Side-chain replacements in a minibinder against a putative low-complexity protein

The target was a putative low-complexity protein from Pseudomonadota, or possibly one domain of it. Its binding site was a surface of loops that carried aromatic and methionine side chains among charged ones. The binder was an 82-residue minibinder that met this surface with two helices.

Target sequence: MRFFSPLFFLSILFITNSYADDATDNPEPVLVINGCVIQPKTICQKADLRNADLRHAQLMQADLSGANLQGANLARADLRHINLTGANLQDANLLAVDAWAGFLQGANLQNASLIGANLEFARLSATNLENANLEGADLEMAMLPKAKLINANLRNTNLQETKFYNTDLYGADLTGAKIRYTIFQDAQMEKCTACPVNW

Starting binder sequence: MTKEELKEEVRAIAARFARRFVRYEGKDFAKEDKQVGRNQFKGYMEEYMDLIHEEYGGIFDKEEFVQIALDTYEKTVAEETQ

The two are predicted to dock like this:
Amino acid sequence: MRFFSPLFFLSILFITNSYADDATDNPEPVLVINGCVIQPKTICQKADLRNADLRHAQLMQADLSGANLQGANLARADLRHINLTGANLQDANLLAVDAWAGFLQGANLQNASLIGANLEFARLSATNLENANLEGADLEMAMLPKAKLINANLRNTNLQETKFYNTDLYGADLTGAKIRYTIFQDAQMEKCTACPVNW
Amino acid sequence: MTKEELKEEVRAIAARFARRFVRYEGKDFAKEDKQVGRNQFKGYMEEYMDLIHEEYGGIFDKEEFVQIALDTYEKTVAEETQ
């Protein structure tokens, strides 16, 4: 009887921390998951990265548009200028990621953890952030037109100059958020805690 | 909103983006990959101007204001990388 587990093969290879230096040239090992080379500027459109361990991954300027990152662990990854347009990040861990100026239009981040994430200048139009945890995230100058932030945790976020045009903030919690110059034009704010009542 | 108020706003956005880009990415990256920062900012500003178009009925010329913002962006990057 033979047992084959392609996920097991890939996970074991990269979970074992193959960074051990052999004292020759000290290149960092290159992580490859389902044919996607995990490195800056990589092009892995629609890649299957479900449940991948991508903690601290260096993905600056990568194109992961349409990728399936459901349940992936991206904690503390460098995602500056990343293309995640239309990606599935449902249930993903994005703790303290650096996603400044990232492209997340139409991405699914439902139930994702974005605690302490840097999303300055991020483009989040039509992004699904329902039930997402953004506590302490930096969204300064981010654009979220038509995004869904239903029941999202936005406690202690930096929302200065954030653009919530037509954004669904139903049930969101903005306690402690910095909302100076924040735009709430046509936003749905029913049941929203600490949303501006005189907008 | 007047045309002059919008010009001031897009210049302020450009300067803030540019200063943040240089500080965060470092001067060497900002000089060597000028097109990366420029393209990122252009895309951001184009999306912003689409929102302005929806809000104000298209009375502001998108290409004009994107160019004003890009001019300021490039000037600010040059100043910050001296």

Binder helix 1 lay across W100 and F121 of the target and its acidic residues D98, E120, E140 and E161. Helix 2 ran from target H81 and F103, past R123 and M143, to P145 and Y165. All structures and outcomes here are predictions from a structural model, plausible but untested by experiment. Each variant was made from, and compared with, the parent sequence, meaning the best design up to that point.

1. Y24K replaced a helix 1 tyrosine that rested against target R80, D98 and W100 and hydrogen-bonded to D98 and N118. The variant was a better predicted binder and became the parent sequence. The lysine stayed against W100, formed a salt bridge with D98 and made a backbone hydrogen bond with R80. In this setting, the charge pair may have outweighed the loss of the tyrosine's hydrogen bonds.

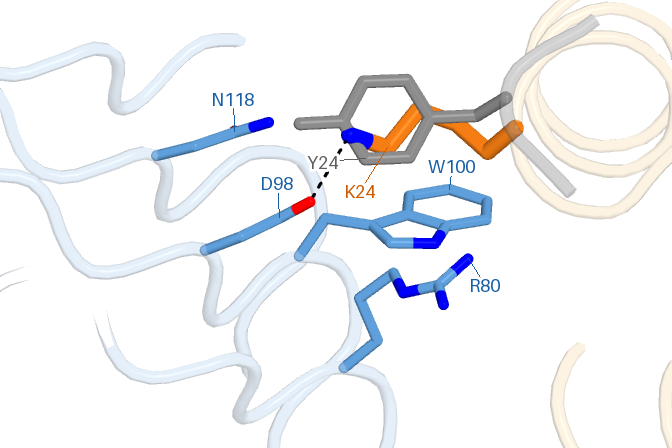
Y24K with target R80, D98, W100 and N118, showing the old side chain in gray, the new one in orange and the target's residues in blue. Dashes in these pictures mark polar contacts in a single prediction; only those that persist from model to model count as bonds in the text.

2. F17Y added a hydroxyl to the helix 1 ring that lay against target W100 and F121. The replacement was predicted to be tolerated, without advantage, and was not kept. Tyrosine preserved both contacts and also reached target A101, suggesting that the ring common to both residues did the useful work.

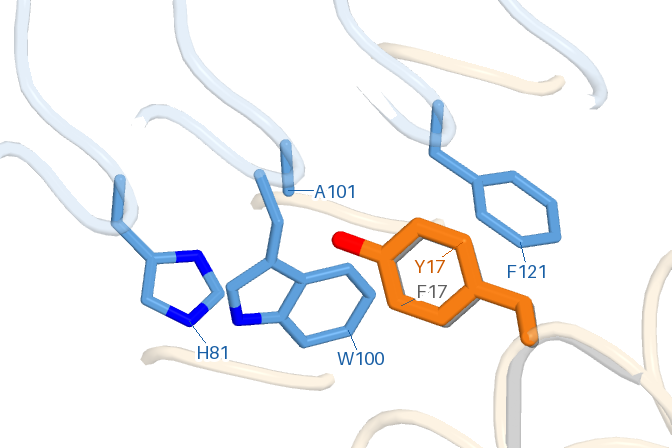
F17Y among target H81, W100, A101 and F121.

3. F17M and L51K together changed the phenylalanine beside target W100 and F121 and a helix 2 leucine touching target P145 and Y165. Predicted affinity decreased sharply, and both were discarded. Binder K51 retained the leucine's partners, but M17 touched only F121, and binder Y44 and Y48 lost contact with target R123 and M143, respectively. Loss of aromatic packing against W100 was a plausible cause, although the two effects could not be separated.

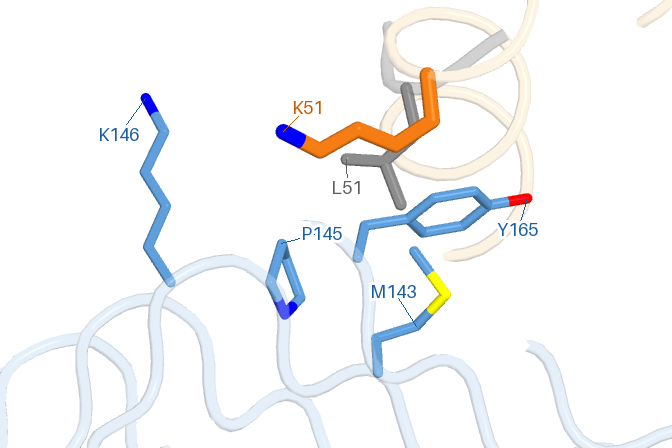
L51K beside target M143, P145, K146 and Y165.

4. G43Y placed a large side chain on helix 2, where glycine had made a backbone hydrogen bond with target R123. Predicted affinity was essentially unchanged, so the glycine stayed. The tyrosine leaned against target F103 and the hydrogen bond disappeared, perhaps an even exchange.

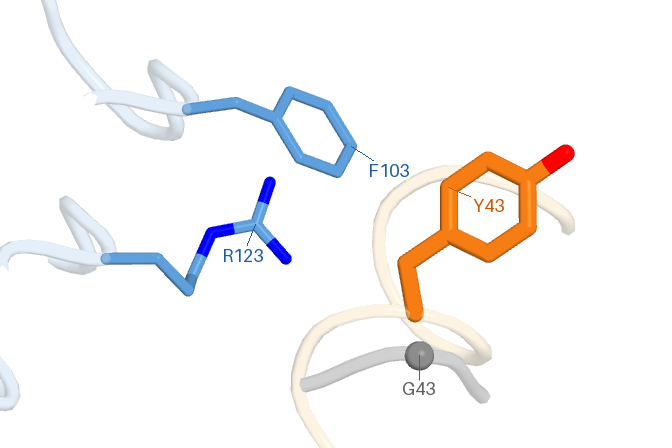
G43Y with target F103 and R123.

5. R16K replaced a helix 1 arginine that touched target F121 and formed salt bridges with E140 and E161. The result was a predicted gain, and it was carried forward. Lysine kept all these interactions and added contact with target M141. Its smaller charged group may have fitted more easily between the acidic and nonpolar side chains.

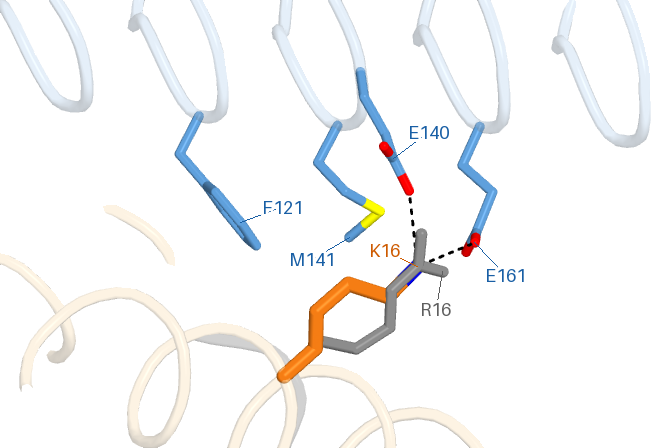
R16K among target F121, E140, M141 and E161.

6. L51V shortened the helix 2 leucine lying against target P145 and Y165. The variant was neither a better nor a poorer predicted binder, and the parent sequence stood. Valine reached the same residues, so a smaller nonpolar side chain appeared sufficient for this patch.

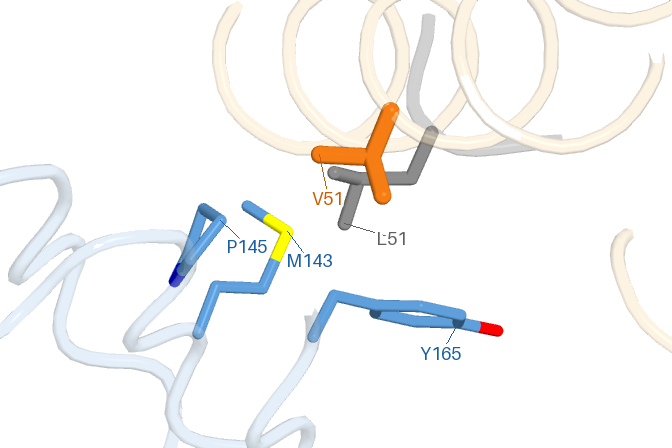
L51V beside target M143, P145 and Y165.

7. E47K reversed the charge of a helix 2 glutamate that formed a salt bridge with target R123 and touched M143. It was predicted to be severely damaging and was rejected. The binder could no longer be placed reliably on the target, so no new contacts could be described. The likely cause was the exchange of attraction to R123 for repulsion between positive charges.

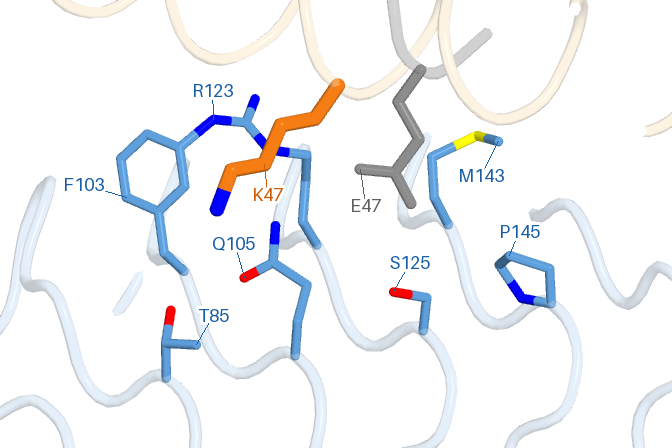
E47K with nearby target residues, including F103, Q105, R123, S125 and M143.

8. D33Q and Q40V both fell in helix 2, where the aspartate had no lasting target contact and the glutamine lay against target H81 and F103. Predicted affinity increased, and both entered the parent sequence. Binder Q33 likewise had no stable partner, while V40 kept H81 and F103. Valine may have suited those rings better than a polar amide, but removing the charge at position 33 could also have contributed.

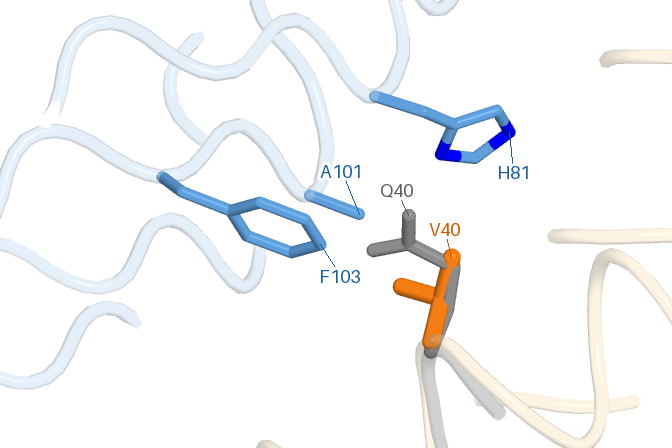
Q40V with target H81, A101 and F103.

9. I13M, R23E and F29M were made together. In helix 1, I13 touched target M141 and R23 had no persistent target partner; in helix 2, F29 touched target M60. The combination was predicted to be advantageous and was retained. Binder M13 still met M141, whereas E23 and M29 made no lasting contact. Elsewhere, binder Q33 gained a hydrogen bond to target Q61, and binder K24 settled against target R80 and recovered its backbone hydrogen bond, while binder K16 and E25 lost some contacts. These scattered shifts singled out no one replacement.

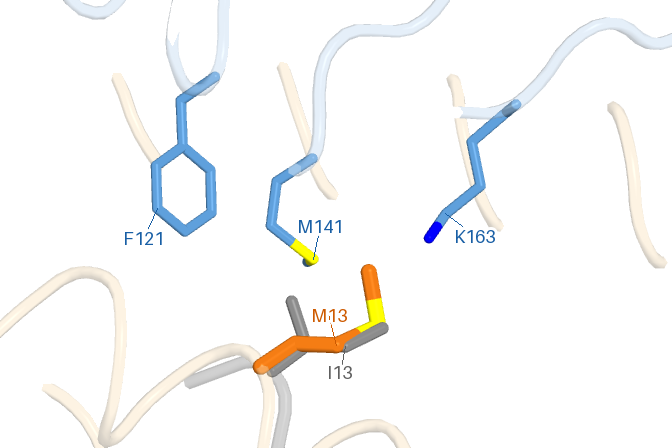
I13M beside target F121, M141 and K163.

10. K24Y restored the original tyrosine in place of a lysine that paired with target D98, touched R80 and W100, and made a backbone hydrogen bond with R80. There was no clear predicted gain or loss, and lysine was kept. Tyrosine again hydrogen-bonded to target D98 and N118, while the salt bridge from binder E25 to target R80 lapsed. The advantage of lysine in variant 1 therefore seemed to depend on the surrounding sequence.

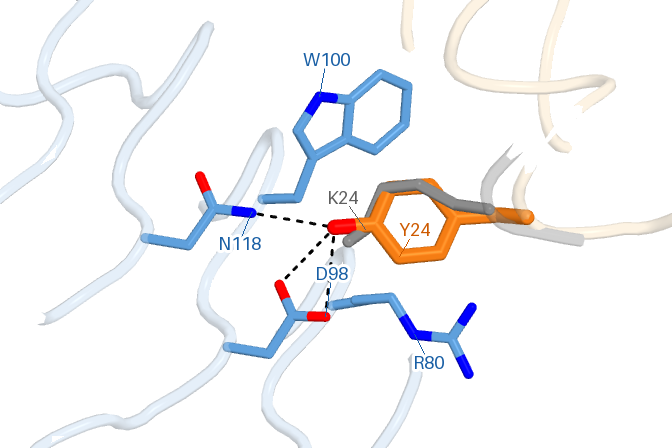
K24Y with target R80, D98, W100 and N118.

11. K16R, R20K and Q33D were combined. Binder K16 had touched target F121 and paired with E140 and E161; binder R20 had touched target W100 and paired with E120 and E140; and binder Q33 had hydrogen-bonded to target Q61. This variant was a poorer predicted binder and was dropped. In the binder, R16 kept its salt bridges but left F121, K20 lost E140, and D33 only grazed Q61. Undoing the favorable replacement of variant 5 probably contributed, though its share was not isolated.

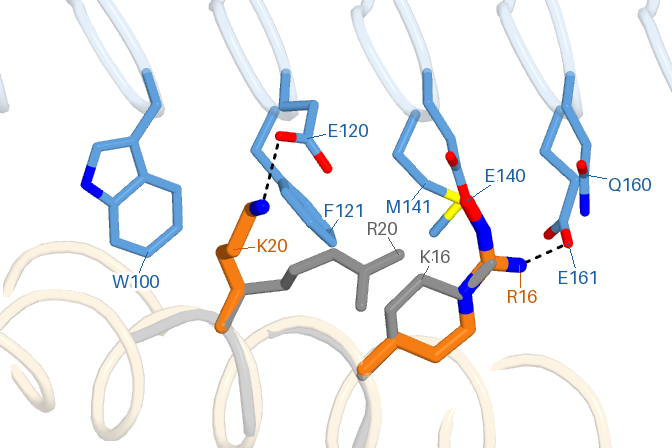
K16R and R20K among target residues including W100, E120, F121, E140 and E161.

12. R20T put a short, neutral side chain in place of the helix 1 arginine that lay against target W100 and bridged to E120 and E140. Predicted affinity held about level, and the parent sequence was unchanged. Threonine touched only W100, but binder K16 shifted a salt bridge from target E161 to E120. This neighboring lysine may have made up for the missing charge.

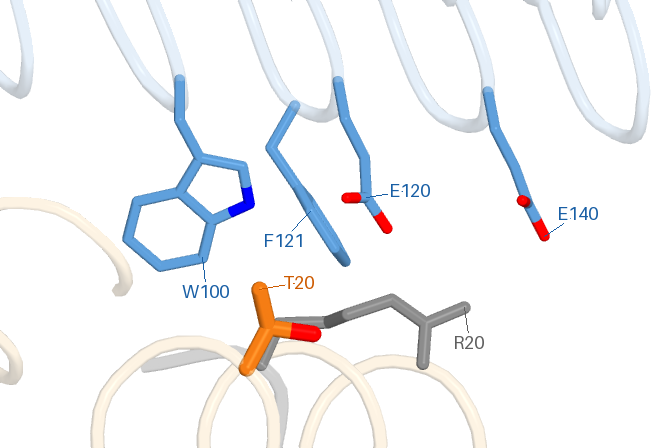
R20T with target W100, E120, F121 and E140.

13. M13V and F17K altered the helix 1 residues that touched target M141 and the target's W100 and F121 pair, respectively. A large predicted loss followed, and neither was kept. Both new side chains reached the same partners, so their contacts alone did not explain it, though binder K24 lost its hold on target R80. A charged lysine among aromatic rings was probably costly to desolvate, but an effect of the shorter valine could not be excluded.

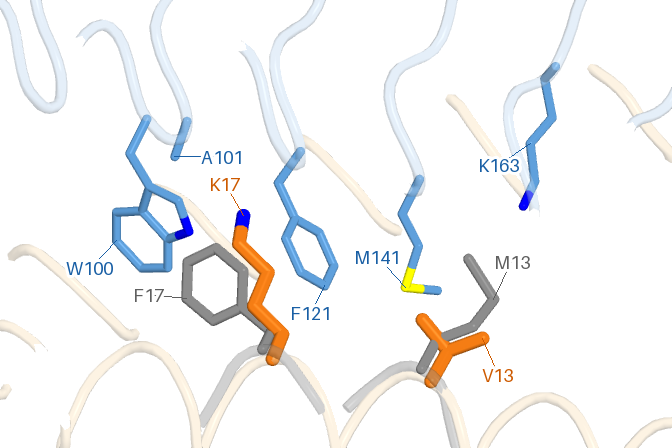
F17K and M13V among target W100, A101, F121, M141 and K163.

14. R20K, on its own, replaced the arginine that touched target W100 and paired with E120 and E140. It was predicted to be neutral, and arginine remained. Lysine kept the W100 contact and the E120 salt bridge but lost E140. As with threonine, that link seemed dispensable, which suggested that the loss in variant 11 involved K16R, Q33D or both.

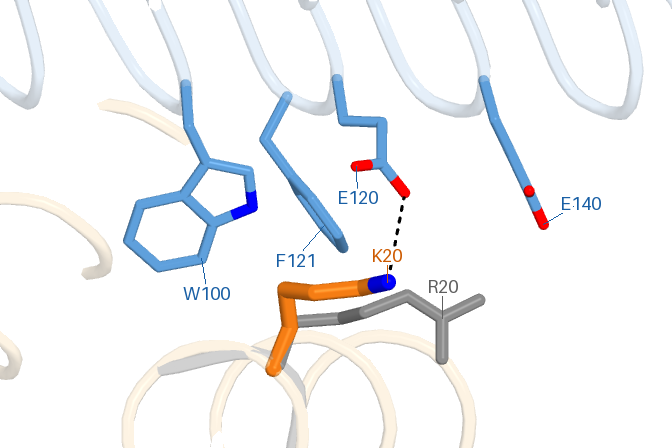
R20K with target W100, E120, F121 and E140.

15. Y44E replaced a helix 2 tyrosine that nestled among target F121, R123, M141 and M143 and hydrogen-bonded to the backbone of M141. Predicted affinity decreased greatly, so the tyrosine was retained. Glutamate still touched F121 and R123 but lost both methionines and the hydrogen bond. A small, charged group was presumably a poor substitute for a ring that had covered this largely nonpolar patch.

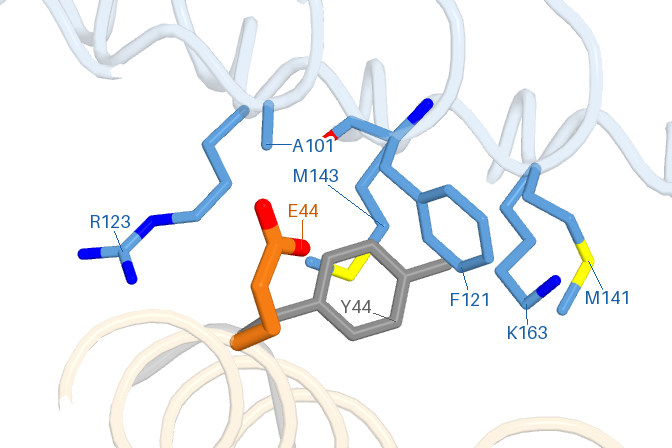
Y44E among target residues including F121, R123, M141 and M143.

The best design overall was variant 9, which carried I13M, R16K, R23E, Y24K, F29M, D33Q and Q40V. It was a far better predicted binder than the starting sequence, and its interface was modelled with confidence.

Final binder sequence: MTKEELKEEVRAMAAKFARRFVEKEGKDMAKEQKQVGRNVFKGYMEEYMDLIHEEYGGIFDKEEFVQIALDTYEKTVAEETQ

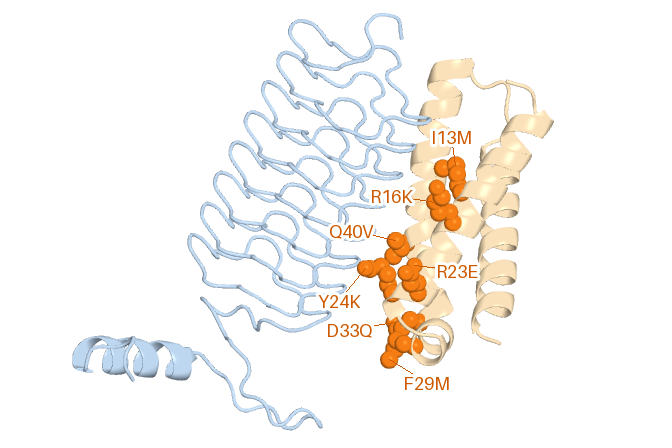
The whole final complex, with the target in pale blue, the binder in pale orange and the side chains that differ from the start as orange spheres.

For this target, the predictions favored an aromatic center flanked by complementary charges. At the center were binder position 17, with phenylalanine or tyrosine against target W100 and F121, and binder Y44, against target F121, M141 and M143. Binder E47 supplied the negative charge opposite target R123, and lysine was preferred to arginine at position 16, opposite target E140 and E161. Binder M13, Q33 and V40, facing target M141, Q61 and the H81 and F103 pair, were favored only as parts of combined replacements.

Other binder positions allowed more choice: arginine, lysine or threonine at 20, lysine or in one setting tyrosine at 24, glycine or tyrosine at 43, and leucine or valine at 51. The predictions argued most directly against a positive charge at 47 and an acidic side chain at 44. They also discouraged removing the ring at 17, since both variants that lacked it suffered large predicted losses, although each carried a second replacement.